User: The surface this nanobody covers is a largely hydrophobic helical stretch, with neighbouring loops and strands, on an NAD(P)-binding domain-containing protein from Volucribacter.

Target: MVAYVREQARLPLQQANLTVIEGTLQQTSHLAKALQRCTAVLCCLGTHQLRKVQFMQEHLPLLAQAMQLASVNRLILLSAFGVGQSYAKANGLAKLAYRTLVKSVYQDKALSEQALAKTDLTTTLILPTVLNLAPLSDQVMVKPLTQVASVNGLAKVGRTNVAKAMLDCVTDKQSIGQQLVVAPAEAVRYRACT

Starting nanobody: QVQLQESGGGLVQAGGSLRLSCAASGSDSRIPGMGWYRQAPGKEREFVAAIVRGIYIGYADSVKGRFTISRDNAKNTVYLQMNSLKPEDTAVYYCAVVLYDGGLRQYWGQGTQVTVSS

In silico complex, binder last:
């Protein structure tokens, strides 16, 4: 595994199967060299900004450029439930928060993901509910957005389950082009039959 | 870290009114989103009303026109004025808050019983 990080000191892990490379996304050739032996990119970029957010719109094109230079076309992108088409399947306080409190953050993600769809990358979007530190659970569902009717977007899901869902997509060709909801099973209502 | 205390529940006749209150306390006085959910026996918890940043308000269809949500920012307290109560409004009413700290976070109150007799 290759971890491409802005500050290597913020990743204190030392593992025999882990290579840590320090760099920025603006260093396109440096990033492309880091990707040359990779088959997929797991992107977990995010920002703490809440207002006038353009972070993903500014950074995701740079990642896509480096991926093209390295001939790596598989992207598993960590987004969020409530972004883009998934907003329509939100309810309650979550839905109100998505269109108000976090509107700028979620619009930035949605616009960057729309722009990404115009590239030749084979992308899977990961749409978790609220992340916590819970251990791996078999009570977490991973389902295409088309198969769910509604989701409690404020339900908590463990980061370990989300990481596993992202890793599973690396070898799952059925996930290409999908938007996958990752949520505790009790938070999800499915489409009735057919 | 956020602690919620509901009050104002009780027994009321159909057509009557109640006012619920929920005071929020904890390490941060900046709570941008507050609201109410309810759960009747044997049913799922359902959304009732919410107010975000004091100006964005949402209601469930079943309570529109009968319930009014408001808040006092100085007290970090949300209110639910419930008028024209029906037996179907009988439930435990839960206060909920949402805030942003690198991601959305939600906290629940302990609940207050509302019983509407016919």
């Amino acid at each position: 595994m290759v971890a491409y990080v802005r500050e290597q000191a913020r990743l204190p892990l030392q593992q025999a199967n882990l290579t840590v490379i320090e760099g920025t996304l603006q260093q396109t050739s440096h990033l492309a060299k880091a990707l040359q032996r990779c088959t997929a990119v797991l992107c977990c970029l995010g920002t703490h900004q809440l207002r006038k957010v353009q972070f993903m719109q500014e950074h995701l094109p740079l990642l896509a450029q480096a991926m093209q230079l390295a001939s790596v076309n598989r992207l598993i992108l960590l987004s969020a439930f409530g972004v883009g088409q998934s907003y329509a399947k939100a309810n309650g306080l979550a839905k109100l928060a998505y269109r108000t409190l976090v509107k700028s953050v979620y619009q930035d993600k949605a616009l960057s993901e729309q722009a990404l769809a115009k590239t030749d990358l084979t992308t899977t979007l990961i749409l978790p509910t609220v992340l916590n530190l819970a251990p791996l659970s078999d009570q977490v569902m991973v389902k295409p957005l088309t198969q769910v009717a509604s989701v409690n977007g404020l339900a908590k899901v463990g980061r370990t389950n989300v990481a596993k869902a992202m890793l599973d997509c690396v070898t799952d060709k059925q996930s290409i082009g999908q938007q996958l909801v990752v949520a505790p099973a009790e938070a999800v209502r499915y489409r009735a039959c057919t | 870290q956020v602690q919620l205390q509901e009050s104002g529940g009780g027994l009321v006749q159909a057509g009557g009114s109640l006012r619920l209150s929920c005071a929020a306390s904890g390490s941060d006085s900046r709570i941008p989103g507050m609201g109410w959910y309810r759960q009747a026996p044997g049913k799922e918890r359902e959304f009732v009303a919410a107010i975000v940043r004091g100006i964005y308000i949402g209601y469930a269809d079943s309570v529109k026109g009968r319930f009014t949500i408001s808040r006092d920012n100085a007290k970090n307290t949300v209110y639910l004025q419930m008028n024209s109560l029906k037996p179907e409004d009988t439930a435990v009413y839960y206060c909920a808050v949402v805030l942003y700290d690198g991601g959305l976070r939600q906290y629940w109150g302990q609940g207050t019983q509302v019983t509407v007799s016919s």

How should I read the trials?

Advisor: All structures and binding outcomes here come from computational prediction, with nothing measured experimentally. Each trial is compared with the parent sequence, the best design so far. Numbering is sequential along each chain rather than following an antibody scheme.

User: The first trial is V52W, in CDR2, where the valine rests against target Leu96. How does it fare?

Advisor: It comes out far behind in the prediction, with no reliable binding arrangement. Tryptophan is probably too bulky for a position so close to the helix.

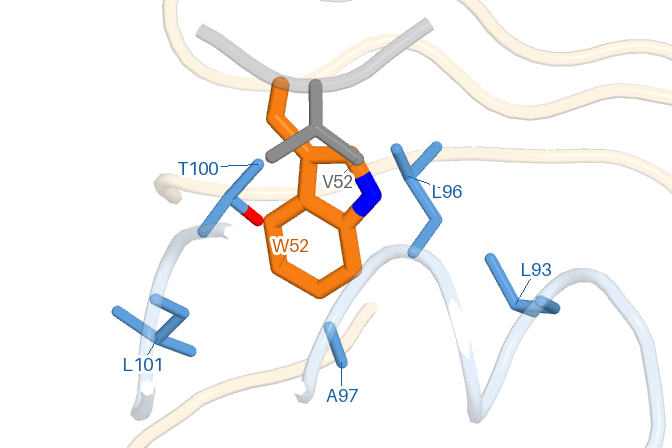
V52W beside target Leu96, Ala97 and Thr100, with the old side chain gray, the new one orange and the target's residues blue. Each close-up shows one of several predicted models, with close polar atoms joined by dashes; the text goes by what most predictions agree on, which may be fewer bonds.

User: What about Y100E/L104F in CDR3? Tyr100 touches target Leu50, Leu101 and Val102, and Leu104 touches target Ala97, Tyr98, Val102 and Leu154.

Advisor: This falls far behind, and the complex cannot be modelled confidently. A charge among hydrophobic side chains could be costly, as could a rigid ring replacing leucine.

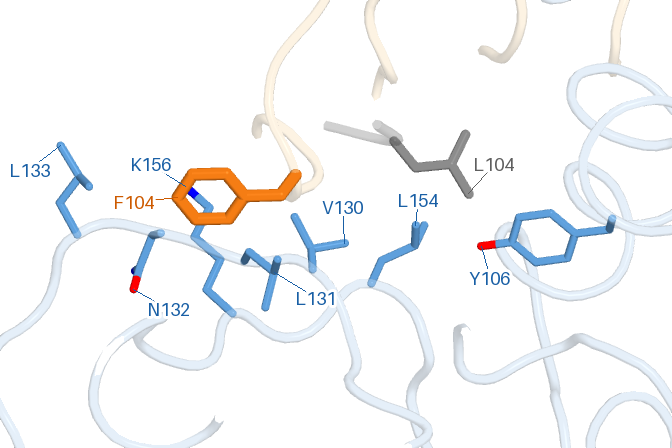
L104F overlaid on the parent's pose, with target Tyr106, Val130 and Leu154.

User: And R53K/Y100S? CDR2's Arg53 contacts target Leu101 and hydrogen-bonds to its backbone, while Tyr100 lies on that hydrophobic patch.

Advisor: The prediction puts it far behind, again without a dependable pose. Serine cannot cover what the ring covers, and lysine may not reproduce arginine's hydrogen bond. Either could be responsible.

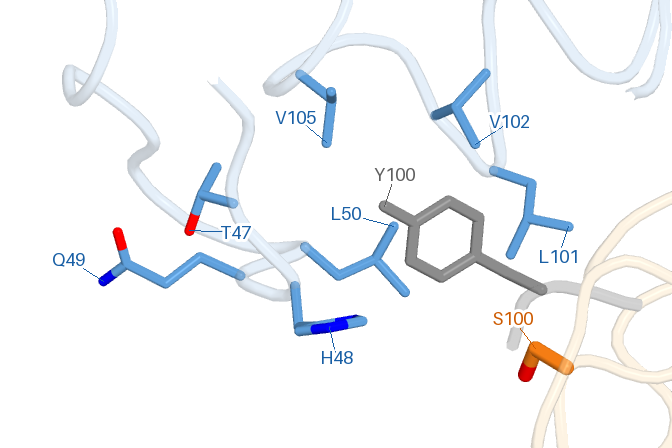
Y100S overlaid on the parent's pose, with target Leu50, Leu101 and Val102.

User: Q106H changes a CDR3 glutamine that touches target Leu154. What happens?

Advisor: It comes out ahead and becomes the parent sequence. His106 keeps that contact, reaches target Val130 and forms a backbone hydrogen bond with target Lys156, although binder Leu104 loses Leu154. The ring probably helps seat this end of CDR3 against the target's strands.

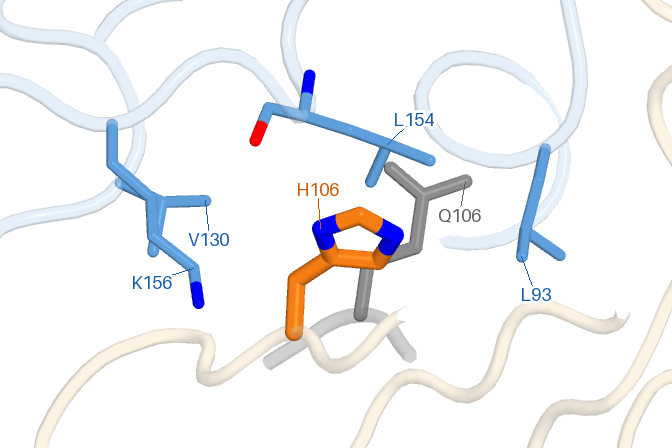
Q106H with target Val130, Leu154 and Lys156.

User: Then P32K/H106V? Pro32, in CDR1, leans on target Leu101, and His106 has the contacts you just described.

Advisor: The pair moves ahead in the prediction and is carried forward. Both new residues keep their predecessors' contacts, and framework Trp108 gains one with target Leu154. Valine may suit these hydrophobic neighbours and the nearby strands, but the credit cannot be divided between the changes.

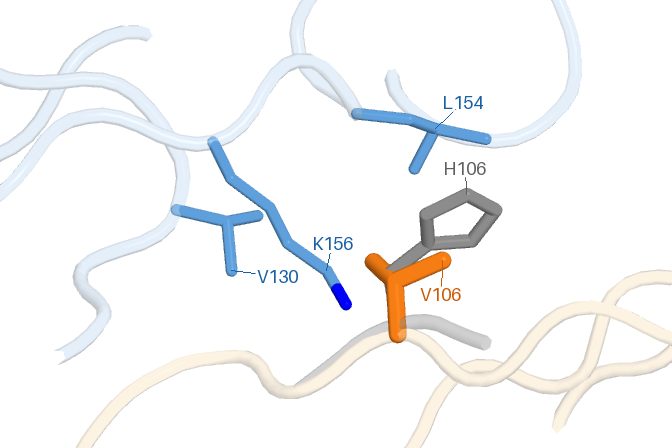
H106V with target Val130, Leu154 and Lys156.

User: How about R53L/V106E? Arg53 bonds to the backbone of target Leu101, and Val106 meets target Val130, Leu154 and Lys156.

Advisor: That lands far behind. Leu53 touches Leu101 without the hydrogen bond, while Glu106 holds only Leu154, and contacts shift elsewhere too. A carboxylate plausibly suits this hydrophobic spot poorly, though the trial does not isolate it.

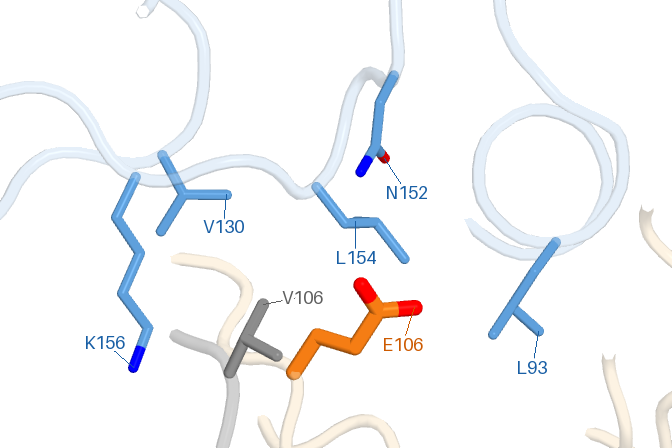
V106E with target Val130, Leu154 and Lys156.

User: What does K32R/D101E do? Lys32 touches target Leu101, and CDR3's Asp101 hydrogen-bonds to target His48.

Advisor: It comes out behind. Arg32 still reaches Leu101, but Glu101 only grazes His48, and binder Val52 loses contact with target Thr100. Both charges are preserved, so length may matter: glutamate's extra carbon could misplace the hydrogen-bonding group.

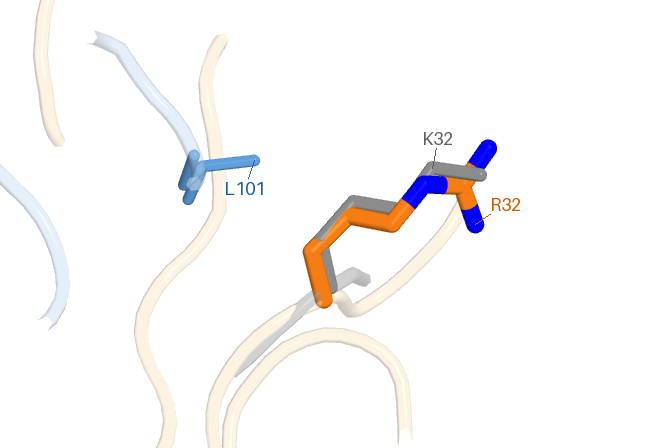
K32R with target Leu101.

User: Consider L104M/R105Y in CDR3. Leu104 sits against target Tyr98 and Val102, and Arg105 is near the like-charged target Arg159.

Advisor: The variant trails far behind, with no trustworthy pose. Any relief from charge repulsion is evidently insufficient. Flexible methionine may fit less snugly than leucine, or the new tyrosine may disturb the loop.

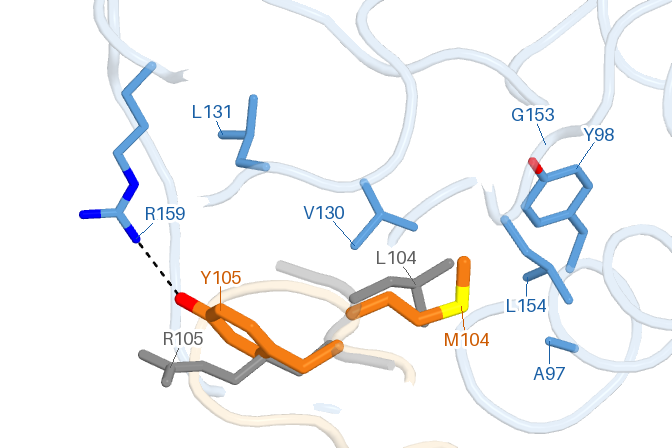
L104M/R105Y with target Tyr98, Val130 and Arg159.

User: And K32F/G102T? Lys32 contacts target Leu101, while CDR3's Gly102 just brushes target Thr47 and His48.

Advisor: It finishes far behind, and its placement on the target is uncertain. Threonine could restrict a turn that needs glycine's flexibility, or phenylalanine could crowd the helix.

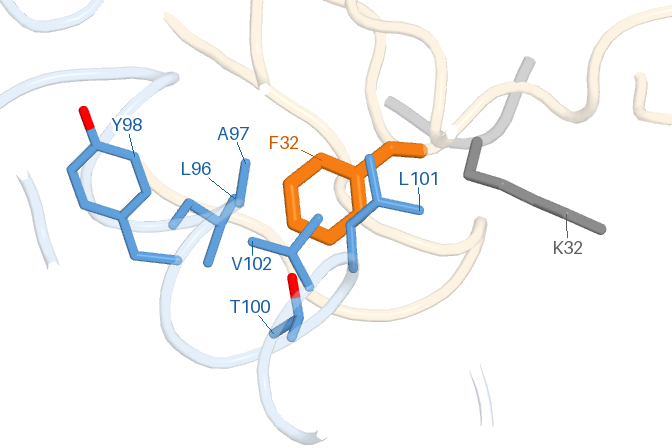
K32F overlaid on the parent's pose, with target Thr100, Leu101 and Val102.

User: What of A96D/L104I? Ala96, at the base of CDR3, has marginal contact with target Leu93, and Leu104 touches target Tyr98 and Val102.

Advisor: The prediction leaves it far behind, with no convincing complex. Aspartate may bury a charge near Leu93, and isoleucine branches closer to the backbone than leucine, which could spoil the fit.

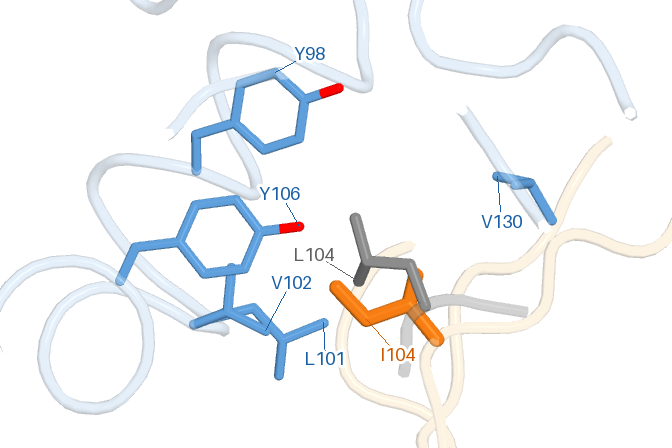
L104I overlaid on the parent's pose, with target Tyr98, Leu101 and Val102.

User: How does M34F/R53L do? CDR1's Met34 skims target Leu93, and Arg53 bonds to the backbone of target Leu101.

Advisor: It comes out ahead and becomes the parent sequence. Phe34 still only skims Leu93, while Leu53 trades the hydrogen bond for packing against target Thr100 and Leu101, and binder Val52 loses Thr100. Leucine may suit that helix face, or phenylalanine may stabilise the nanobody internally. Since R53L is tolerated here, Glu106 looks the likelier cause of the R53L/V106E setback.

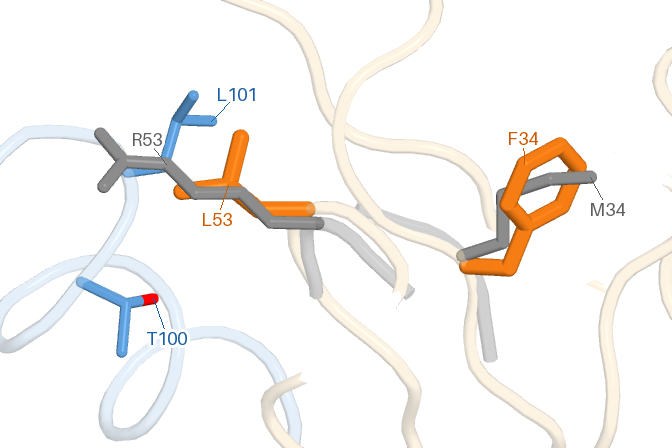
M34F/R53L with target Thr100 and Leu101.

User: What about I57V/L104V? CDR2's Ile57 hardly touches target Leu96, and Leu104 rests on target Tyr98 and Val102.

Advisor: This drops far behind. Val57 remains peripheral, while Val104 contacts target Ala97 and Leu154 instead, and framework Tyr37 loses its hydrogen bond to the backbone of target Leu93. The shorter side chain at 104 probably cannot reach leucine's partners, unsettling the interface.

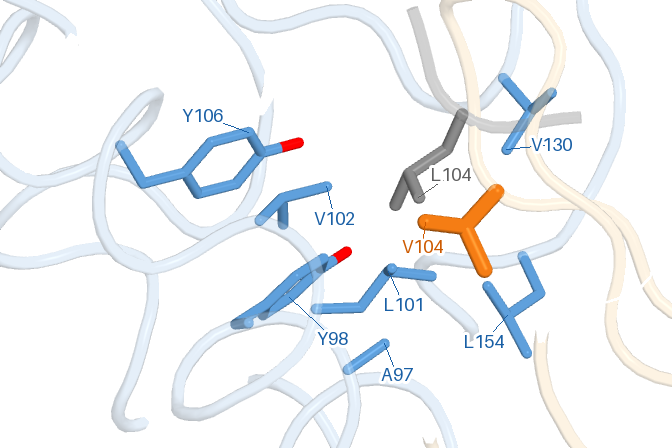
L104V with target Ala97, Tyr98, Val102 and Leu154.

User: And G58D/V106Q? CDR2's Gly58 grazes target Leu96. Val106 packs against target Val130, Leu154 and Lys156, with a backbone hydrogen bond to that lysine.

Advisor: It comes out behind, even though Asp58 forms a salt bridge with target Arg99. Gln106 keeps the hydrogen bond but stops packing against Lys156, and framework Phe47 loses target Leu93. An exposed salt bridge may be worth less than the lost packing.

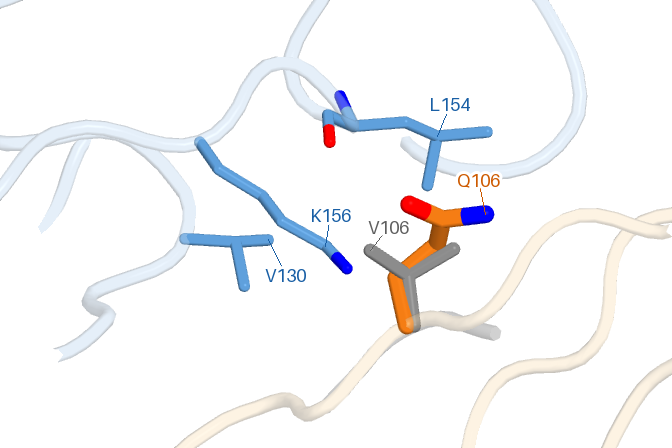
V106Q with target Val130, Leu154 and Lys156.

User: What happens with Y56N/G102P? CDR2's Tyr56 lies on target Thr100, and Gly102's backbone hydrogen-bonds to target His48.

Advisor: The prediction places it far behind. Asn56 touches target Leu96 and Thr100, and Pro102 touches His48, but binder positions 101 and 102 both lose their hydrogen bonds to that histidine. Proline lacks a backbone NH and constrains the turn, a plausible cause, though losing the tyrosine ring may contribute.

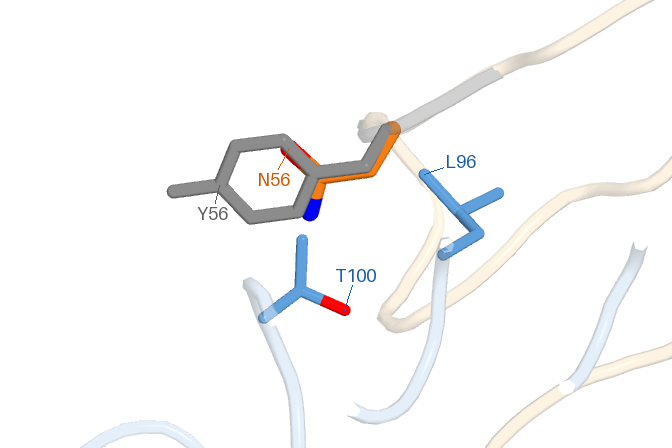
Y56N with target Leu96 and Thr100.

User: Then Y100R/R105G? Tyr100 now bonds to the backbone of target Thr47 and contacts target His48, Leu50, Val102 and Val105. Arg105 only brushes target Val130.

Advisor: It ends up far behind, without a credible pose. Arginine, like glutamate and serine, probably cannot replace the ring on this hydrophobic patch, although glycine at 105 may also loosen the loop.

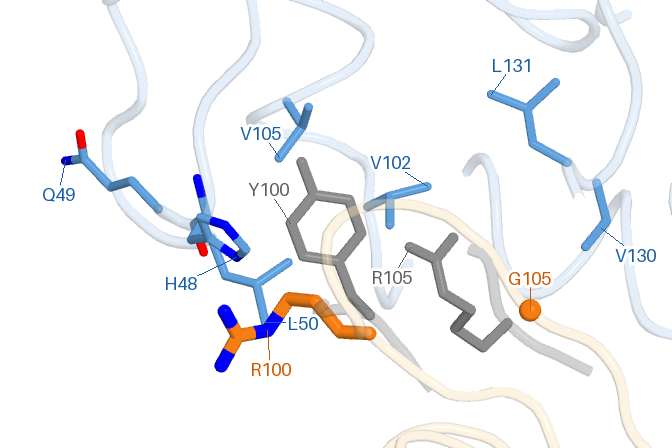
Y100R/R105G overlaid on the parent's pose, with target His48, Leu50, Val102 and Val130.

User: K32D reverses the charge of the lysine touching target Leu101. What is the result?

Advisor: It comes out about level, so the parent sequence stays. Asp32 also touches Leu101. The sign of the charge seems unimportant here, perhaps because the side chain's tip faces solvent.

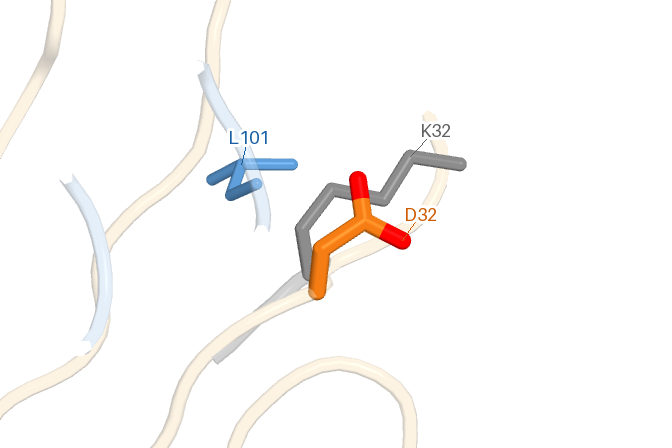
K32D with target Leu101.

User: And G102N, at the glycine whose backbone bonds to target His48?

Advisor: It falls behind in the prediction. Asn102 keeps that bond, packs against His48 and adds a hydrogen bond to the backbone of target Thr47, while binder Tyr56 gains target Leu96. These contacts do not explain the loss. The turn may simply favor glycine, consistent with the threonine and proline variants.

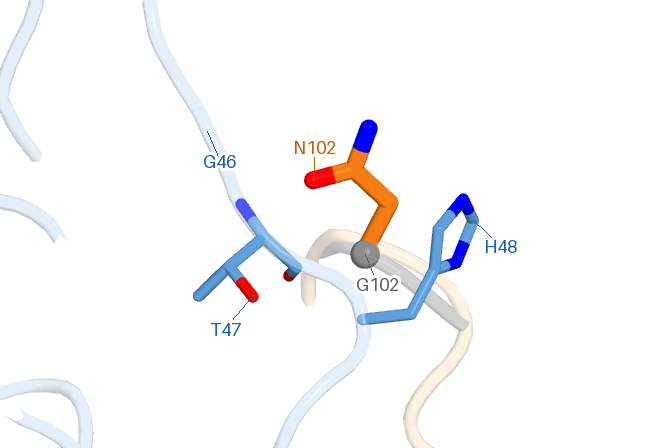
G102N with target Gly46, Thr47 and His48.

User: Which design is best overall, and what does this target want from a binder?

Advisor: The best carries P32K/M34F/R53L/Q106V. It comes out far ahead of the start in the prediction, with a confidently modelled interface.

Final nanobody: QVQLQESGGGLVQAGGSLRLSCAASGSDSRIKGFGWYRQAPGKEREFVAAIVLGIYIGYADSVKGRFTISRDNAKNTVYLQMNSLKPEDTAVYYCAVVLYDGGLRVYWGQGTQVTVSS

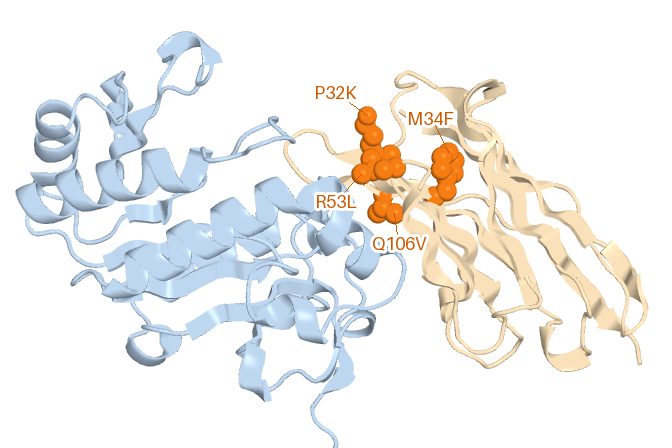
The whole final complex, with the target pale blue, the binder pale orange and side chains that differ from the start as orange spheres.

The predictions favor closely fitted hydrophobic side chains. In CDR3, they favor Tyr100 over target Leu50, Val102 and Val105, and Leu104 against target Tyr98 and Val102. Every variant replacing either falls far behind, though always with another change alongside. Binder position 106 does best in designs with a compact valine against target Val130, Leu154 and Lys156. Short Asp101 and flexible Gly102 supply hydrogen bonds to target His48.

Along the helix, the predictions favor a small Val52 against target Leu96, with Leu53 and Tyr56 covering target Thr100. Leu53 arrives together with Phe34, so their benefit is joint. Binder position 32 accepts either charge. Framework Tyr37 and Phe47 enclose target Leu93, and framework Glu44 pairs with target Arg189, though no trial changes these.

The predictions argue against bulk at binder position 52, charge at 100 or 106, reshaping Leu104 and replacing Gly102. An added hydrogen bond or salt bridge does not by itself improve predicted binding.